Student: Which surface of the target, a DUF3558 domain-containing protein from Micromonospora, does this nanobody cover?

Target: MLDFRPLSEVFGAVGRQQHQARAVGGTSNLTCASTLGQLPHGVVVTVQATVGPPDSGRVMYEGLRRVYDETESLTDIAELGAGAYQYDDAAGRHVVVYDANLYLTLTAAPLRLNAAPRNDLAEPMSHVAAAALTALRA

Starting nanobody: DVQLQASGGGSVQAGGSLRLSCVASQNILPFTVMGWYRQVPGSQRERVALIAGFFAIYAGSVEGRFTISRDNAKNSIYLQMNNLKPEDSAVYYCRAIGRGDYWGQGTQVTVSS

A model of the two together, with the target as the first chain:
Amino acid sequence: MLDFRPLSEVFGAVGRQQHQARAVGGTSNLTCASTLGQLPHGVVVTVQATVGPPDSGRVMYEGLRRVYDETESLTDIAELGAGAYQYDDAAGRHVVVYDANLYLTLTAAPLRLNAAPRNDLAEPMSHVAAAALTALRA
Amino acid sequence: DVQLQASGGGSVQAGGSLRLSCVASQNILPFTVMGWYRQVPGSQRERVALIAGFFAIYAGSVEGRFTISRDNAKNSIYLQMNNLKPEDSAVYYCRAIGRGDYWGQGTQVTVSS
């Protein structure tokens, strides 16, 4: 389903994947989660995607970006979807991306409570997000 | 030029429940981000809950107690607030964020010990 290999090379073995899908009124929401590695260094990686009518990804992205920009430090990610950014908070590291009618978020939440975000996650997370965009558009 | 009308506030004892409503004056573009903020005098408005499509996002202080929902046929969002605490007392504002950024008039929620 989703390819977590870029992150598994950092954290270790991919655990059991869990998938949940909902569809209401022509809109689909998919949530996929997996544990990578184990305590104290592992993470839970969650992908959430919404696929809706034309332009819905952009509308969600622009609105939520404005909201998060009020409270978080956002960093743009070049050449990922039509627009993307990352930020860190208490729950972990987040990547947000849209492309047309697709809105996607990727979160790496450390298994160890209050762990600081690792600096070496930006590239692996961007690769996982890019693979997810490809898989959801196929 | 979207107008938002919030209602449903009131006074309740701690542990009680209230349901807030916010109706938009016109059909909002699909997947417009909508949500609830609250403010006590002398503080900044704080985010309480947001909804966009299926995504609902909550402040940590209300997670598990509050539920945001949307009824597209009625152009409305709702905030079900359960197990209310005195620290939930505030003016609650609804917000819509799309091409523009719109705020409703507030509705007062007062929770007594």

Tutor: A helical face and the strands beside it. Numbering each chain sequentially, the binder's CDR1 and CDR2 loops surround target M60, CDR2 also reaches the strands, and CDR3 lies near target R66 and E70. Every structure and binding outcome here is computed, not measured.

Student: The starting nanobody is our template, the best design so far. Do F to E at position 31 and T to S at 32 weaken or strengthen predicted binding?

Tutor: They weaken it greatly, leaving no reliable pose. Binder F31 rests on target T27, P53, S56 and M60, while binder T32 only grazes target V59. A charge may suit that largely nonpolar patch poorly, though the mutations aren't separated.

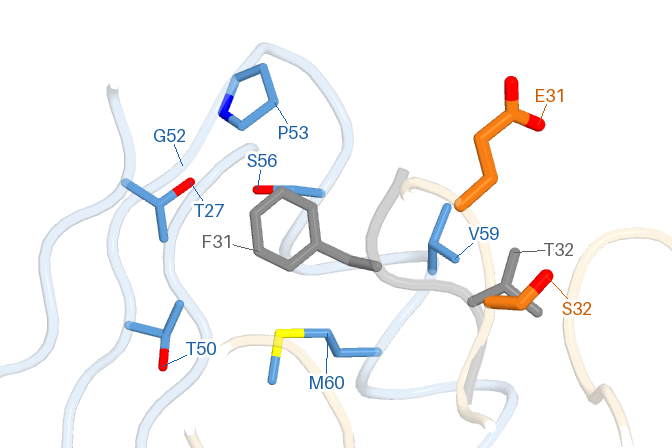
F to E at 31 and T to S at 32, overlaid on the template's pose near target P53, V59 and M60, with old side chains gray, new ones orange and target residues blue. Dashes in these pictures mark polar contacts in a single prediction; some don't hold up in repeat predictions, and the text doesn't count them.

Student: Would one anticipate weaker predicted binding with F to V at position 55 and I to E at 97?

Tutor: Yes, it is predicted to be far weaker, with no dependable placement. Binder F55 lies against target Q48, M60 and Y103, and binder I97 against target G63 and R66. Valine may lack reach, and glutamate gives up hydrophobic surface.

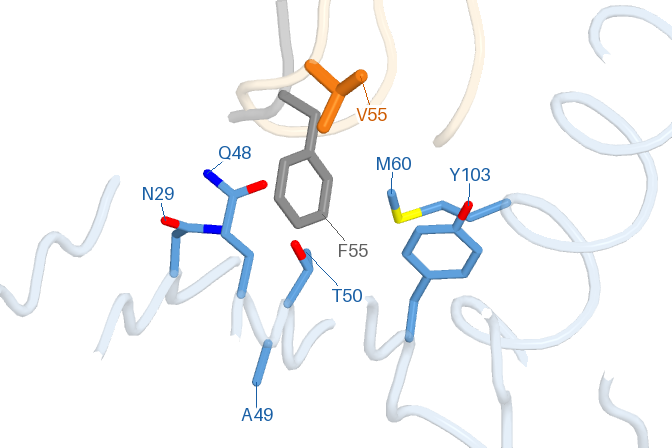
F to V at 55, near target Q48, M60 and Y103.

Student: Suppose the template acquires F to Y at position 31, R to K at 95 and R to H at 99. Which way does predicted binding move?

Tutor: Downward, and the pose becomes uncertain. Binder R95 forms a salt bridge with target E70, and binder R99 brushes target R66. Lysine keeps the charge and tyrosine the ring, so the cause is unclear.

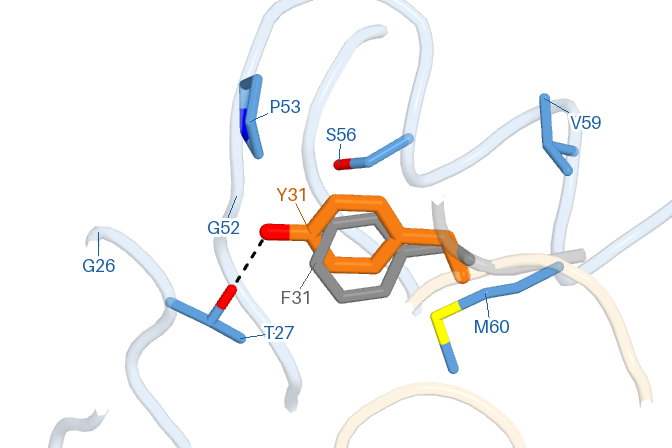
F to Y at 31, near target P53, S56 and M60.

Student: With V to Y at position 33 and F to V at 54, is predicted binding stronger or weaker?

Tutor: Much weaker, without a trustworthy pose. Binder V33 fits against target G63 and L64, where tyrosine may be too bulky. Binder F54 spreads across the target strands from R22 to N29, which valine might struggle to cover.

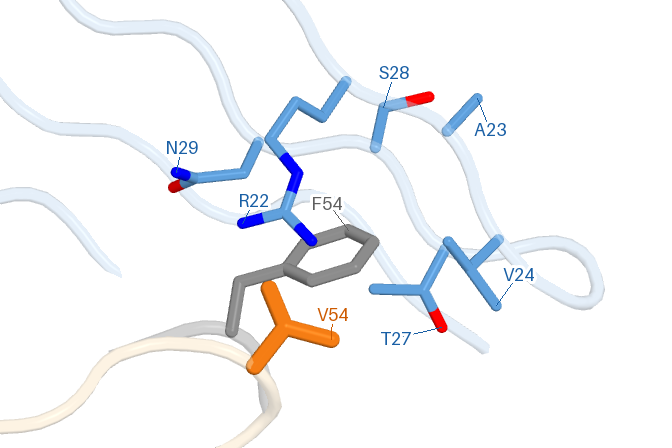
F to V at 54, overlaid on the template's pose near target R22, V24 and N29.

Student: Do P to L at position 30, A to I at 52 and D to N at 101 help the modelled binder stick?

Tutor: No, predicted binding is far worse and the placement unresolved. Binder P30 has no steady contact but may shape its loop, and binder A52 sits against target M60, perhaps with little room. Removing binder D101's charge near target E70 doesn't rescue the combination.

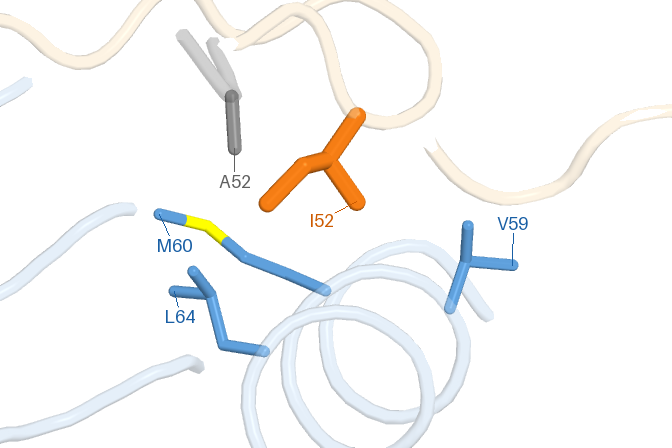
A to I at 52, near target V59, M60 and L64.

Student: Do F to N at position 31, F to Q at 55 and I to F at 97 weaken or strengthen predicted binding?

Tutor: They weaken it sharply, and no convincing pose emerges. Two binder rings flanking target M60 become polar amides, plausibly poor cover for methionine. The effect of a ring at 97 can't be disentangled.

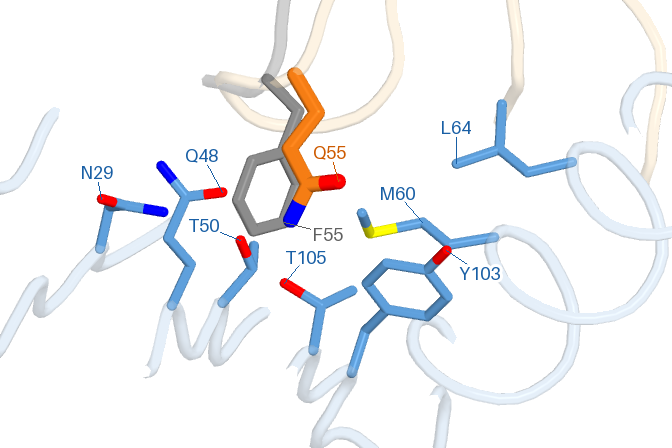
F to Q at 55, near target Q48, M60 and Y103.

Student: Would one anticipate a drop in predicted binding from T to D at position 32, F to L at 55 and R to K at 99?

Tutor: No, comparable binding is predicted, in a shifted pose. Binder D32 forms a salt bridge with target R66, and binder L55 keeps target M60 and Y103 but loses Q48. Binder K99 makes no steady contact. The binder gains packing on target L64 and Y68, while its F31 leaves target T27, P53 and S56. These may cancel out, and the template stays.

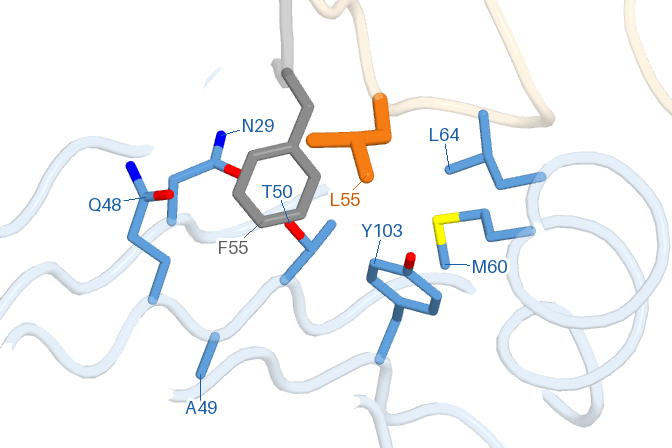
F to L at 55, near target Q48, M60 and Y103.

Student: If the template takes F to S at position 31, F to T at 54 and I to M at 97, where does predicted binding go?

Tutor: Steeply down, with no reliable pose. Small polar side chains replace the binder's rings on target P53 and the strands, probably sacrificing packing. That says little about methionine itself.

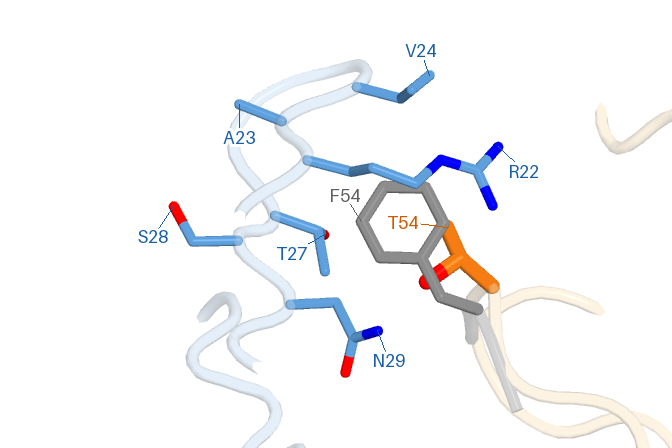
F to T at 54, overlaid on the template's pose near target R22, V24 and N29.

Student: Stronger or weaker in the prediction: I to F at position 97 with R to L at 99?

Tutor: Far weaker, and the placement is doubtful. Target G63 has no side chain, so binder I97 lies close to the helix, where a rigid ring may fit badly. Losing the binder's charge at 99 could matter too.

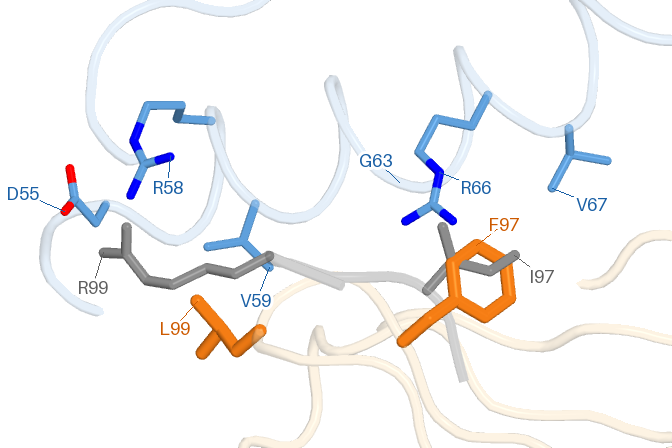
I to F at 97 and R to L at 99, near target G63 and R66.

Student: Is the binder expected to stick better with F to I at position 31, F to T at 55 and R to K at 95?

Tutor: No, much worse, with no settled pose. Both rings beside target M60 give way to shorter, branched side chains, and the partner of target E70 shortens too. Any of these could contribute.

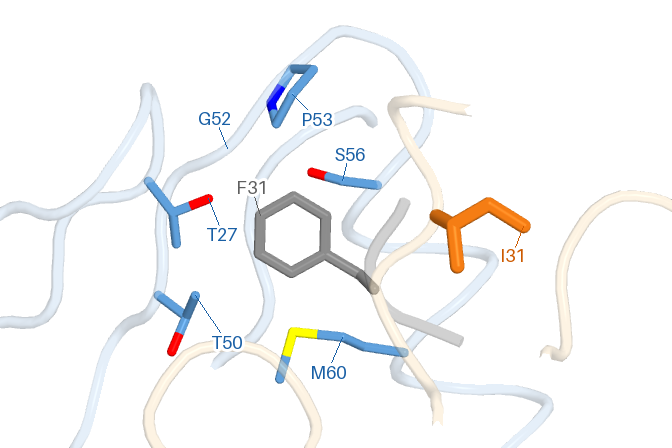
F to I at 31, near target P53, S56 and M60.

Student: Do I to H at position 57 and R to Q at 95 weaken or strengthen modelled binding?

Tutor: They weaken it severely, leaving the pose undetermined. Binder I57 only skims target L64 and Y68. Glutamine cannot form a salt bridge with target E70, a plausible but unisolated cause.

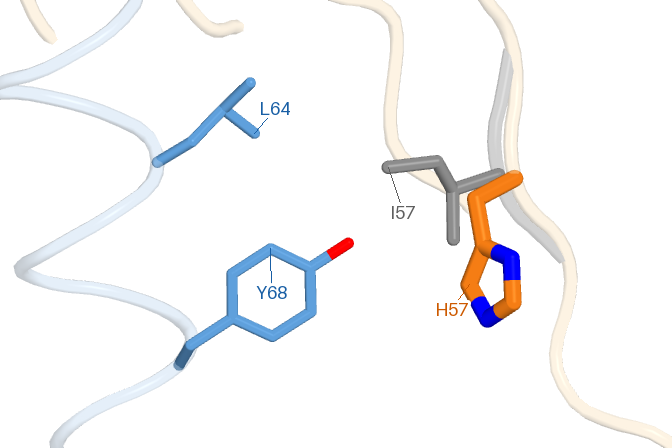
I to H at 57, overlaid on the template's pose near target L64 and Y68.

Student: Would one anticipate weaker computed binding with F to Y at position 31, L to W at 50 and I to Y at 97?

Tutor: Yes, it is expected to be far weaker, without a credible pose. All three side chains grow. Binder L50 already meets target V67, and binder I97 target G63, so large rings might crowd the helix.

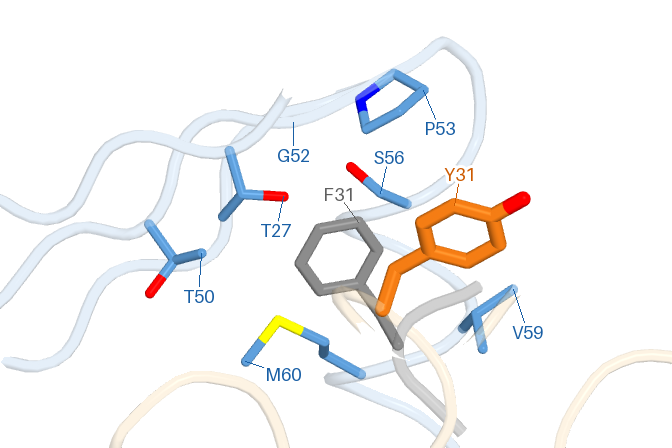
F to Y at 31, near target P53, S56 and M60.

Student: Give the template G to L at position 53, F to L at 54 and G to M at 98. Which way does predicted binding move?

Tutor: Far upward, making this the new template. Binder G53 has no steady contact, whereas L53 nestles against target T27, T50, P53 and M60. Binder L54 keeps the strand contacts except target A23, and binder M98 grazes target R66. Binder F31 trades target T27 for V59, and the binder also picks up target Y68 and T105. Filling space between strands and helix is an appealing explanation, but no mutation is tested alone.

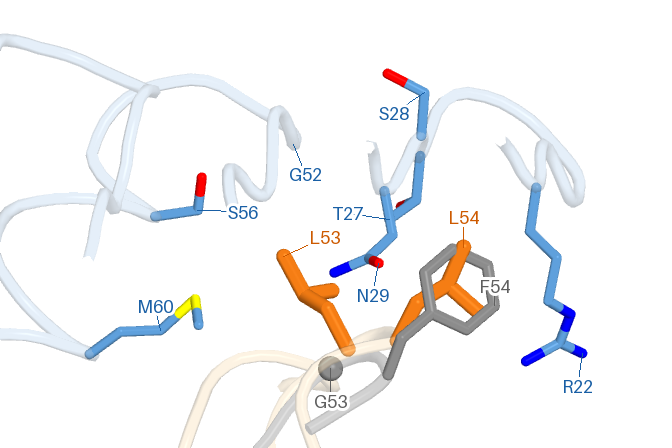
G to L at 53 and F to L at 54, near target T27, N29 and M60.

Student: Stronger or weaker in the prediction: F to Y at position 31, L to M at 54 and F to W at 55?

Tutor: About equal, so the template stays. Binder Y31 keeps phenylalanine's contacts, suggesting tyrosine fits here. Binder M54 loses target V24 and S28, while binder W55 loses target L64 but hydrogen-bonds to target T50.

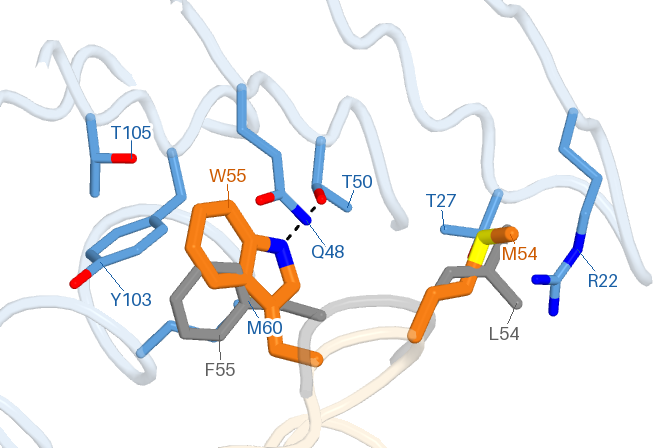
L to M at 54 and F to W at 55, near target R22, T50 and Y103.

Student: Do L to Y at position 50 and R to K at 95 improve predicted binding?

Tutor: No, it gets far worse. Binder Y50 keeps target V67 but loses L64, and binder I97 leaves target R66. Yet binder K95 still pairs with target E70, which also gains a hydrogen bond from binder Y37, and binder D101 pairs with target R66. Disturbed packing may be responsible, but the contacts don't explain so large a fall.

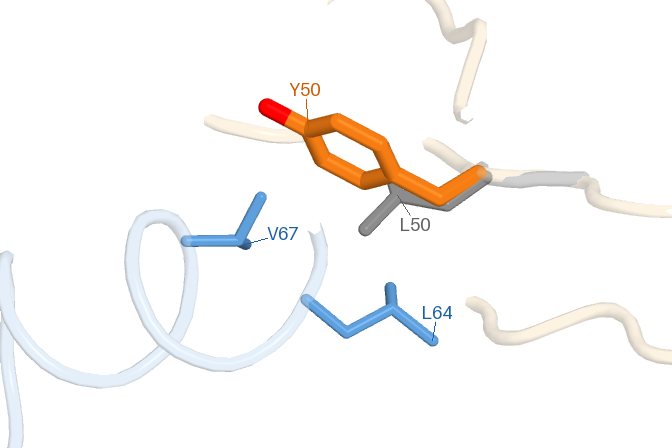
L to Y at 50, near target L64 and V67.

Student: Do F to L at position 55 and G to Y at 100 weaken or strengthen predicted binding?

Tutor: They strengthen it, and both enter the template. Binder L55 keeps target Q48, M60 and Y103 while releasing L64 and T105. Binder Y100, like the glycine, only brushes target R66. The gains lie elsewhere: binder L54's backbone hydrogen-bonds to target N29, binder I57 meets target L64, and binder D101 forms a salt bridge with target R66. The loops may settle better, though neither mutation earns sole credit.

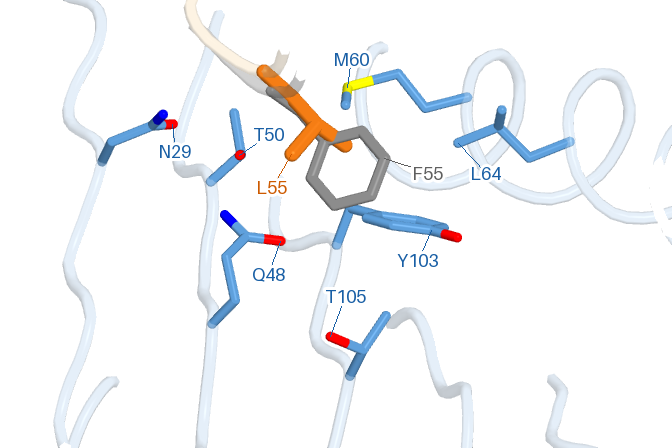
F to L at 55, near target Q48, M60 and Y103.

Student: Would one anticipate weaker predicted binding from L to V at position 53, L to M at 54 and I to E at 97?

Tutor: Yes, it is modelled as far weaker, with no reliable pose. Valine may not span target T27 to M60 as binder L53 does, and glutamate replaces hydrophobic packing on target G63 and R66. Methionine at 54 appears in an earlier neutral round, so it is less suspect.

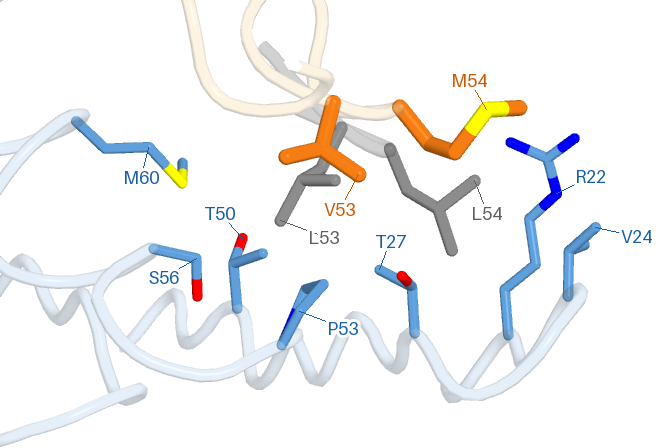
L to V at 53 and L to M at 54, overlaid on the template's pose near target R22, T27 and M60.

Student: Which design is best overall?

Tutor: The template carrying L53, L54, L55, M98 and Y100. It has a confidently modelled interface and far better predicted binding than the start.

Its sequence: DVQLQASGGGSVQAGGSLRLSCVASQNILPFTVMGWYRQVPGSQRERVALIALLLAIYAGSVEGRFTISRDNAKNSIYLQMNNLKPEDSAVYYCRAIMRYDYWGQGTQVTVSS

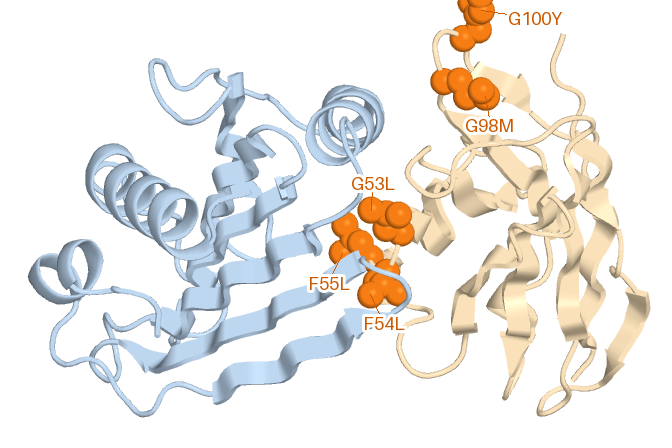
The final complex, with the target pale blue, the binder pale orange and side chains differing from the start as orange spheres.

Student: What does this target want from a binder?

Tutor: The predictions favor hydrophobic cover around target M60 and the neighboring strands: an aromatic at binder position 31 and leucines at 53, 54 and 55, with methionine at 54 and tryptophan at 55 apparently tolerated. Along the helix they favor the binder's modest V33, L50, A52, I57 and I97. At the edge, binder R95 pairs with target E70, while binder D101 and the backbone of M98 engage target R66.

Since mutations always come in groups, the warnings are tentative. The predictions disfavor small or polar replacements at binder positions 31, 54 and 55, valine at 53, added bulk at 33, 50 and 52, rings or negative charge at 97, and replacing R95.